The target was a DUF6461 domain-containing protein from Agromyces, of which the sequence below may represent a single domain. The site lay across several strands and the loops and short helical segments around them. It was mixed in character, with aromatic side chains set among many acidic ones.

Target sequence: MSGPRVNVHALLEAFGPEAGALPDCYAEGSAASDWPLLVDAFRQTGWVVRWNSDGSPVLAETAASRLADGDSIRVHPTSSVQVNFFDWGEVAFDFDLRELTDQSAADAVCDVITLVGTALGRDVRAFGEGDTNNAALCFSVTDQRIGLRPSTAG

Starting sequence of the 85-residue minibinder: GEKTKEEYEREAQEFLDKSFELIRGMKFKTDRYRAFLESLLEELKKAKTREEFEEVYRLAKQAYKVLESKYEGNQSWLEDLERKQ

Computed backbone of the complex, before any changes:
């Protein structure tokens, strides 16, 4: 059972109105040894998961080394949403706010974030472009919940 | 094969130079990538041992390949979005 849904309009407001933003998400404290766990989790979803460089299927046993060599993994939880995974010292990935045109697209992104957090047993934090200190969207492994950072009341 | 300290240094610098060129061509904000690349450049300046140069080389190569992949994916996606309009 998935956690509570994040409203698409609230999600877009939390990251701001800037076009072209690609929020970066990080699985807190993750390392290269986490890639096989994550790839195994992807295989259970039925999502389309391919290497960016050549479109080939991603195999758990070789994922960490190929990511360390600089390839990235494209994940499509739906046909209209893509999420790119890459090794940036931690398990990292991004999504494109412009794809979040309806609630289904927002749900798909949140499903990816939740899968990463549950599969790795780690918090996942999503940072807006230009805001490297404040995560707007977070999955809490302790609470098993995804949610937006509360806005500061004026 | 194994590389010399000097080969690691030269090749790390080459990957960093190419990475900076890539982010200059991106249409998106790249502040987090630029900050990371700048930190690698500082580590390259501080490196003394072959192992230190090798580590910076590894990270610089990885960074370049990741950015190359993201740049190509993002450009293809942008073209698709423009076509749909």
């Amino acid at each position: 059972m998935s956690g509570p849904r994040v409203n698409v309009h609230a999600l877009l407001e939390a990251f701001g109105p800037e076009a072209g933003a690609l929020p970066d998400c990080y699985a807190e404290g993750s390392a290269a040894s986490d890639w096989p766990l994550l790839v195994d989790a992807f295989r259970q979803t039925g999502w389309v998961v391919r290497w960016n460089s050549d479109g080939s299927p991603v195999l758990a046993e070789t994922a960490a080394s190929r990511l360390a060599d600089g390839d990235s993994i494209r994940v499509h939880p739906t046909s209209s949403v893509q999420v790119n995974f890459f090794d940036w010292g931690e398990v990292a990935f991004d999504f494109d706010l412009r794809e979040l045109t309806d609630q289904s697209a927002a749900d798909a992104v949140c499903d990816v974030i939740t899968l990463v957090g549950t599969a790795l047993g780690r918090d996942v934090r999503a940072f807006g472009e230009g805001d490297t200190n404040n995560a707007a969207l977070c999955f809490s492994v302790t609470d098993q919940r995804i949610g937006l950072r509360p806005s500061t009341a004026g | 094969g194994e590389k010399t300290k000097e080969e690691y240094e030269r090749e790390a610098q080459e990957f960093l130079d190419k990475s900076f060129e890539l982010i200059r061509g991106m249409k998106f904000k790249t502040d987090r990538y630029r900050a990371f690349l700048e930190s690698l450049l500082e580590e390259l300046k501080k490196a003394k041992t072959r192992e230190e140069f090798e580590e910076v080389y590894r990270l610089a190569k990885q960074a370049y390949k990741v950015l190359e992949s993201k740049y190509e994916g993002n450009q293809s996606w942008l073209e698709d979005l423009e076509r749909k309009q």

All structures and outcomes described here were predicted by computation, and none was measured in an assay.

In the starting model, the binder met the target through its second and third helices and the loop preceding the second. Binder Y33, F36, A63, V66 and L67 gathered around target W88, while binder K70 formed a salt bridge with target D94. In each round, a script altered the incumbent, the best design up to that point, and the variant was compared with it.

## Round 1: F36K

Binder F36, in the second helix, rested against target W88. Replacing it with lysine was predicted to be advantageous, and the variant became the incumbent.

K36 still lay against W88 and also formed a hydrogen bond to that residue's backbone. Lysine probably suited the position because its hydrocarbon stem could cover part of the indole ring while its amino group reached a backbone carbonyl, which phenylalanine had no donor to satisfy.

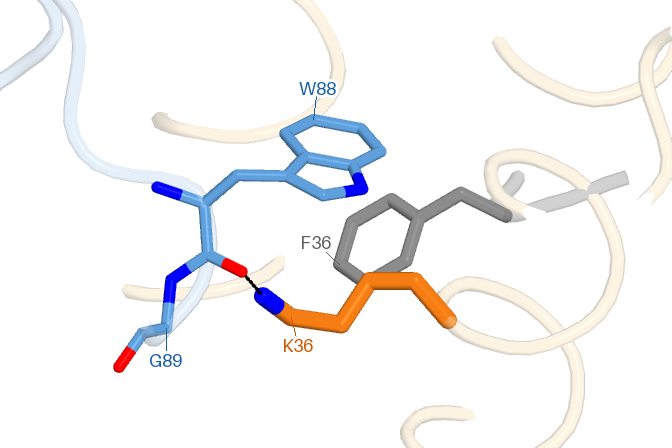
F36K is shown beside target W88 and G89, with the old side chain in gray, the new one in orange and target residues in blue. These views use one predicted model apiece and draw its polar contacts as dashes; the text counts only contacts that most of the models share.

## Round 2: R32V

The next change put valine in place of binder R32, a second-helix residue that lay against target Y26 and T132. It was predicted to be tolerated, bringing no clear gain or loss, and the incumbent stood.

V32 only grazed target D24, Y26 and T132. The binder shifted on the target, and its K29 gained contact with target E129, including a backbone hydrogen bond. These additions may have compensated for the packing lost with the shorter side chain.

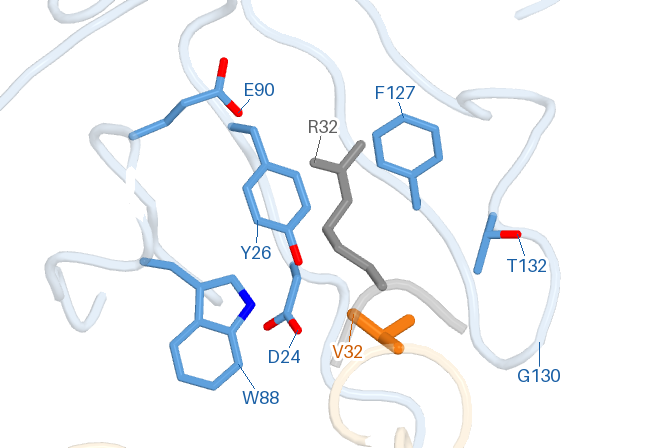
R32V is shown with nearby target residues, including D24, Y26 and T132.

## Round 3: Y33R

Binder Y33, also in the second helix, made hydrogen bonds to target D24 and to the backbone of target G130, against which it also packed. The prediction for arginine here was damaging, and the change was discarded.

R33 formed a salt bridge with D24 and touched target W88, but no longer engaged G130. Elsewhere, binder K70 gained contact with target L22, and binder Q62 lost its packing against target D87. A new charge pair was apparently a poor exchange for a rigid ring that held both D24 and the neighboring loop.

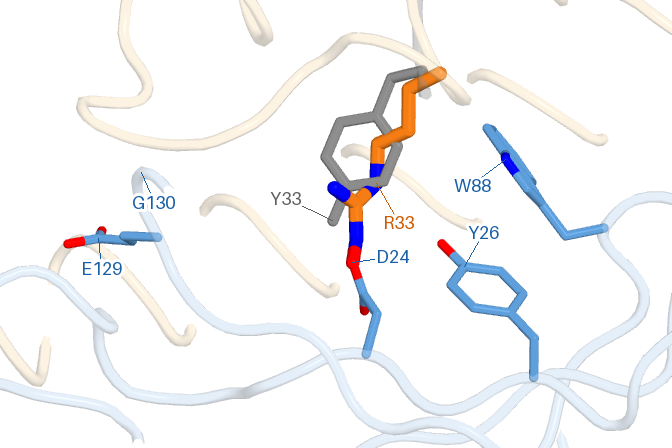
Y33R is shown among target D24, Y26, W88, E129 and G130.

## Round 4: D80E

Late in the third helix, binder D80 formed a salt bridge with target R98. Lengthening it to glutamate was predicted to be tolerated, with an essentially unchanged result, so aspartate was retained.

E80 kept the negative charge but had no persistent contact with the target. The salt bridge therefore seemed to contribute little, as is common for charge pairs exposed to water at the edge of an interface.

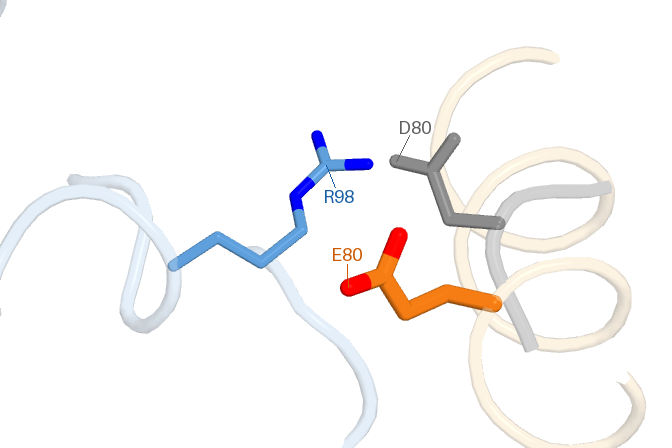
D80E is shown with target R98.

## Round 5: K70Q

Binder K70, in the third helix, formed salt bridges with target D24 and D94 and lay against target F86. Glutamine in its place was predicted to be damaging and was not adopted.

Q70 preserved the contact with F86, but the salt bridges disappeared. The binder also moved, and its Q62 no longer packed against target D87. The likely explanation was that a neutral amide could not replace a positive charge beside these carboxylates.

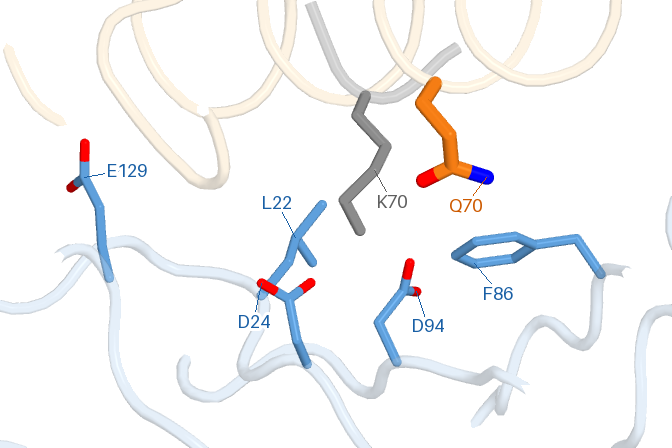
K70Q is shown with target L22, D24, F86, D94 and E129.

## Round 6: L67E

This round substituted glutamate for binder L67, a third-helix residue in contact with the side of target W88. A damaging effect was predicted, and leucine stayed.

E67 made no lasting contact with the target, and a new hydrogen bond between binder R32 and target Y26 did not make up the difference. The change presumably stripped nonpolar cover from W88 while bringing a negative charge toward an already acidic surface.

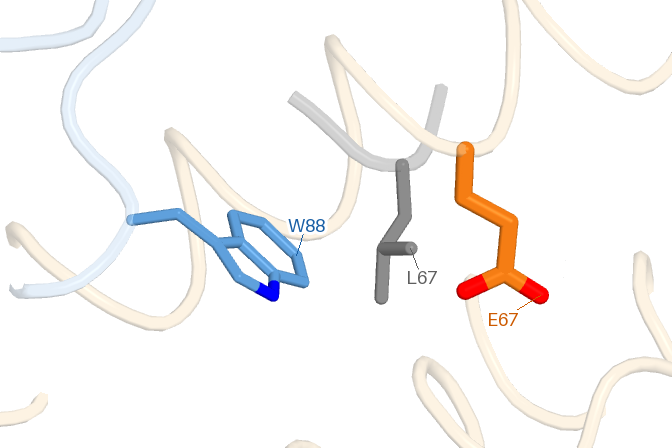
L67E is shown next to target W88.

## Round 7: K36W

Binder K36, introduced in round 1, packed against target W88 and bonded to its backbone. Exchanging it for tryptophan was predicted to be damaging, which left lysine in the incumbent.

W36 still touched W88 but lost the backbone hydrogen bond, while binder R32 gained a hydrogen bond to target Y26. Phenylalanine and tryptophan had now both supplied packing alone, and both had fared worse than lysine. This suggested that a flexible donor able to reach the backbone mattered more here than aromatic surface.

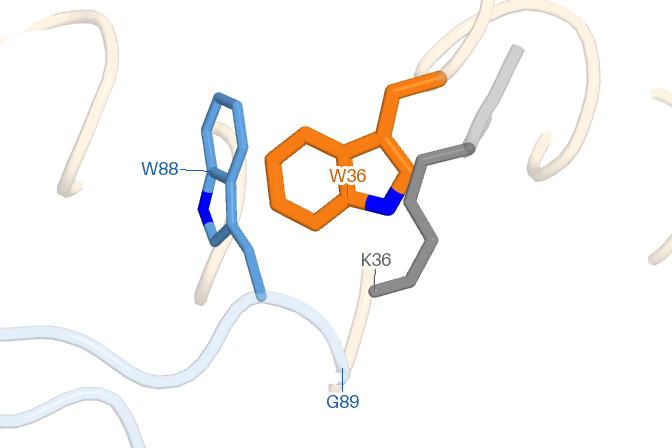
K36W is shown beside target W88 and G89.

## Round 8: Q62W

In the third helix, binder Q62 made a hydrogen bond to the backbone of target L67 and rested on target D87. Tryptophan at this position was predicted to be damaging, and the variant was set aside.

W62 spread over target A68, D87 and W88, but the bond to the target backbone was gone. As at binder position 36, a large ring appeared to be worth less than a well-placed polar group.

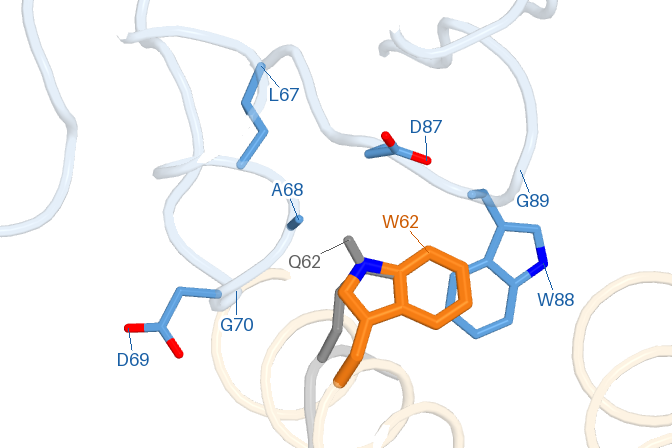
Q62W is shown with surrounding target residues, including L67, A68, D87 and W88.

## Round 9: K70W

Tryptophan was next placed at binder position 70, where lysine paired with target D24 and D94 and touched target F86. The change was predicted to be severely damaging and was rejected.

The variant could not be placed reliably on the target, so no new contacts could be assigned. Loss of the charge, as with glutamine, was plausibly compounded by forcing a bulky ring into a space suited to a slender side chain.

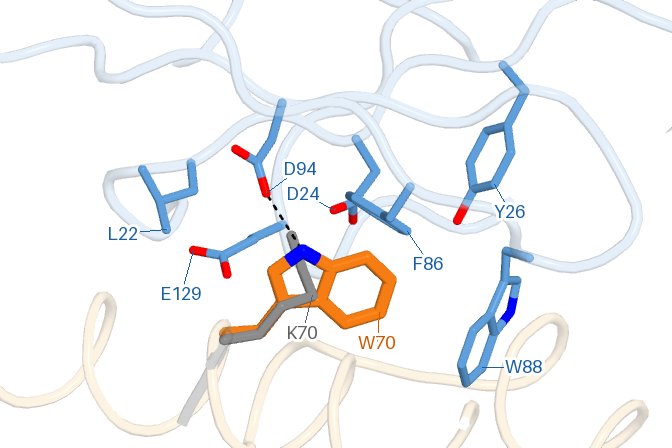
K70W is shown with nearby target residues, including D24, F86 and D94.

## Round 10: K70G

Changing binder K70 to glycine removed the side chain that reached target D24, F86 and D94. This was predicted to be damaging, though less so than tryptophan, and lysine again remained.

G70 had no stable target contact, and the binder settled into a different position. Glycine may also have weakened the helix. All the replacements tried here lacked a positive charge and all did worse, pointing to the salt bridges as the feature that mattered.

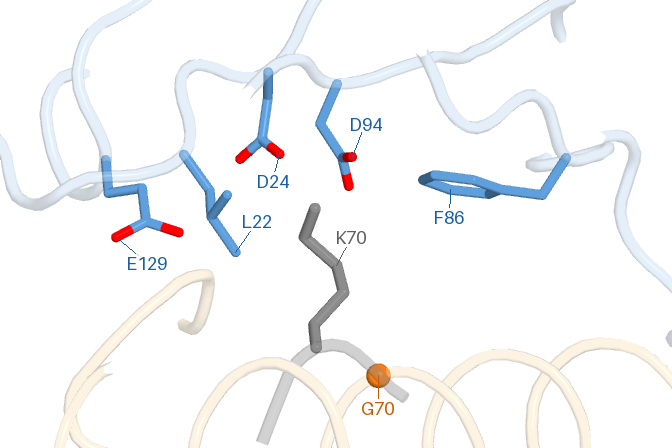
K70G is shown with target L22, D24, F86, D94 and E129.

## Round 11: R58Q

Binder R58, in the third helix, only brushed target A68. Its replacement by glutamine was predicted to be advantageous, giving a new incumbent that carried F36K+R58Q.

Q58 remained peripheral, in faint contact with target A68 and D69, while binder Y33 gained packing against target D24. The contacts at position 58 did not explain the improvement, which may have been indirect.

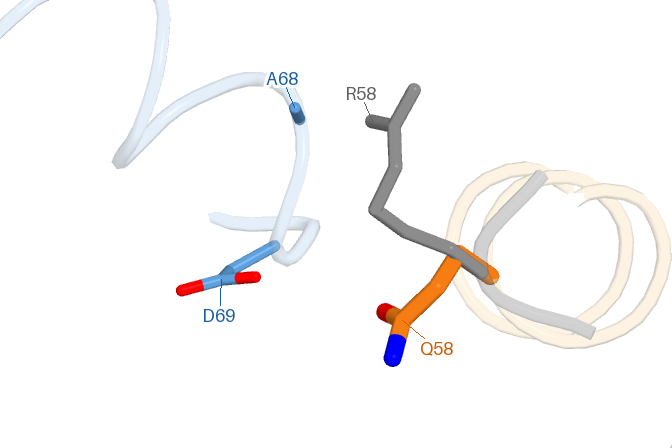
R58Q is shown near target A68 and D69.

## Round 12: V66I

Binder V66 projected from the third helix onto target F86 and W88. Isoleucine, larger by one methylene group, was predicted to be advantageous there and was carried forward.

I66 contacted the same aromatic residues. Elsewhere, binder F28 exchanged its contact with target E18 for one with target E129, and binder Q62 lost its packing against target D87. The extra carbon probably filled the space beside F86 and W88 more completely while keeping the branched, nonpolar character of valine.

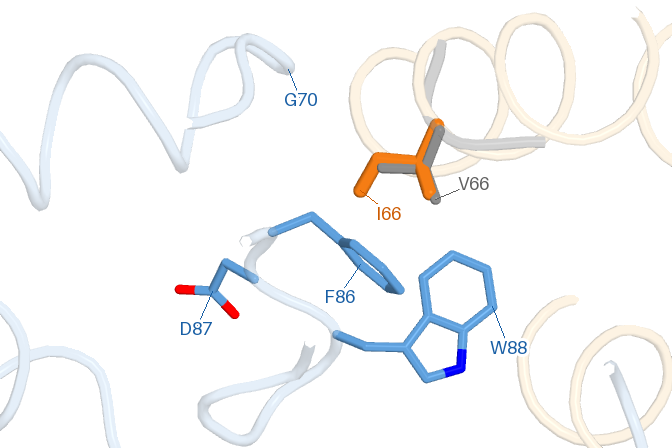
V66I is shown with target G70, F86, D87 and W88.

## Round 13: R32F

In the incumbent, binder R32 lay against target Y26, G130 and T132, and its backbone was hydrogen-bonded to that of G130. The predicted effect of phenylalanine was strongly damaging, so arginine was kept.

F32 retained these contacts and added one with target W88, but other parts of the interface suffered. Binder K36 lost its bond to the W88 backbone, binder Q62 its packing on target A68, and binder K65 its bond to the backbone of target D69. Since the small valine had been tolerated in an earlier incumbent, the cause was more likely the rigid ring crowding the W88 region than the missing charge.

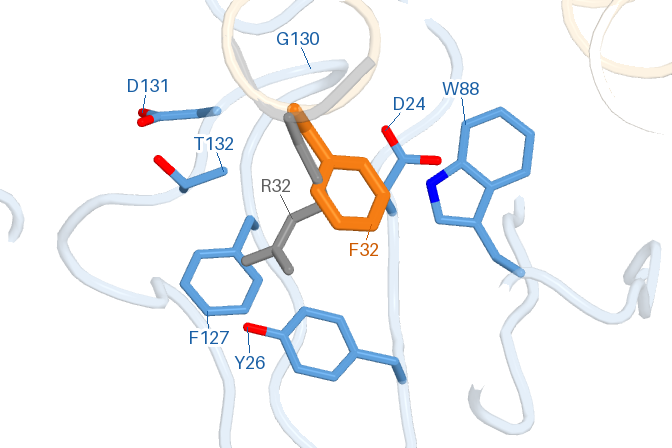
R32F is shown with nearby target residues, including Y26, W88, G130 and T132.

## Round 14: G73F+N74F

Two adjacent residues in the binder's third helix became phenylalanine together. G73 had been in marginal contact with target L22 and R98, and N74 had no regular partner on the target. The pair was predicted to be tolerated but offered no clear benefit, and neither change was kept.

F73 packed against target L22 and D96, whereas F74 found no consistent contact. Binder S69 gained a hydrogen bond to target N52. However, binder D31 and R32 lost their backbone bonds to target G130, and binder K29 left target D131. Gains on one side of the interface may have canceled losses on the other.

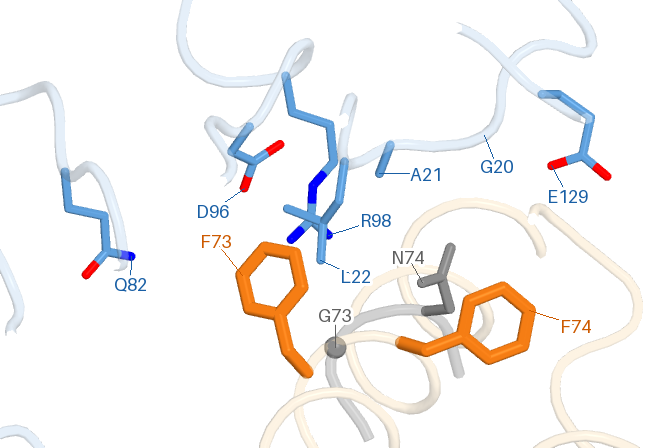
G73F+N74F is shown with surrounding target residues, including L22, D96 and R98.

## Round 15: F28I+S69F

Binder F28, in the loop before the second helix, touched target G20 and E129, while binder S69, in the third helix, had no steady partner. Changing them to isoleucine and phenylalanine, respectively, was predicted to be advantageous, and both entered the incumbent.

I28 kept the contact with E129 but not with G20. F69 reached target N84, and binder Q62 gained a hydrogen bond to the backbone of target D87. The added packing on N84 and the new bond could each have helped, but neither change was tested alone, so the gain could not be assigned to either.

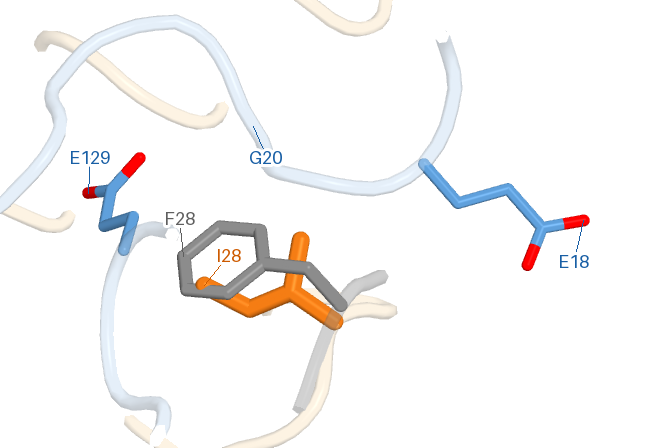
F28I is shown with target E18, G20 and E129.

## Round 16: L59A

Binder L59, in the third helix, made no sustained contact with the target. Shortening it to alanine was predicted to be damaging, and the incumbent was unchanged.

A59 likewise did not engage the target, so interface contacts offered no explanation. Leucine may have supported the packing of the binder's own helices, and with it the placement of the binding face.

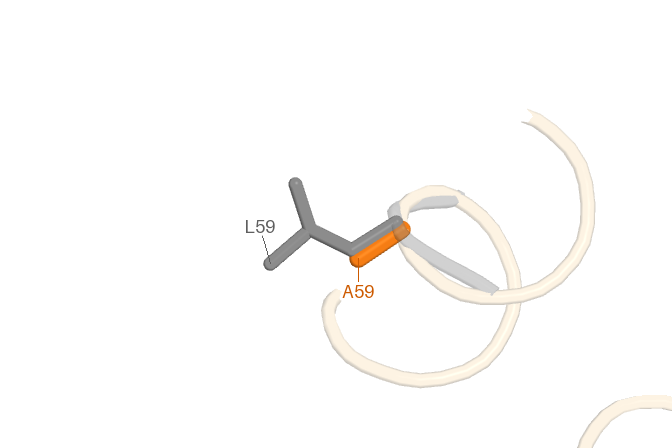
L59A is shown with no target residue close enough to be drawn.

## The final design and the target's preferences

The best design was the incumbent from round 15, carrying F28I+F36K+R58Q+V66I+S69F. It was predicted to be far better than the starting design, and its interface was modelled with confidence.

Final sequence: GEKTKEEYEREAQEFLDKSFELIRGMKIKTDRYRAKLESLLEELKKAKTREEFEEVYQLAKQAYKILEFKYEGNQSWLEDLERKQ

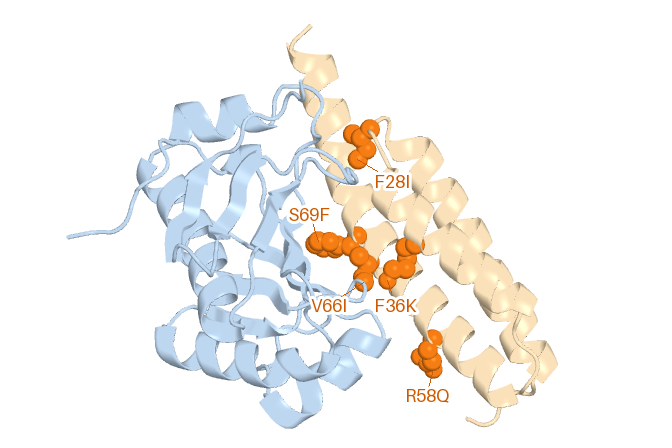
The whole final complex is shown with the target in pale blue, the binder in pale orange and the side chains that differ from the start as orange spheres.

The predictions favored close nonpolar cover of target F86 and W88, with isoleucine at binder position 66 and leucine at 67. Around this patch, they favored specific polar partners: binder K70 for target D24 and D94, binder Y33 for target D24 and the G130 backbone, binder K36 for the target W88 backbone, and binder Q62 for the backbone of target L67 and D87. Glutamine was preferred to arginine at binder position 58 for unclear reasons, and binder I28 and F69 were supported only as a pair. The salt bridge from binder D80 to target R98 appeared dispensable.

The predictions disfavored large aromatic rings at binder positions 32, 36, 62 and 70, even where a ring added contact. They also argued against removing the positive charge at binder position 70, placing arginine at 33 or an acid at 67, and trimming binder L59, although it had no steady contact with the target.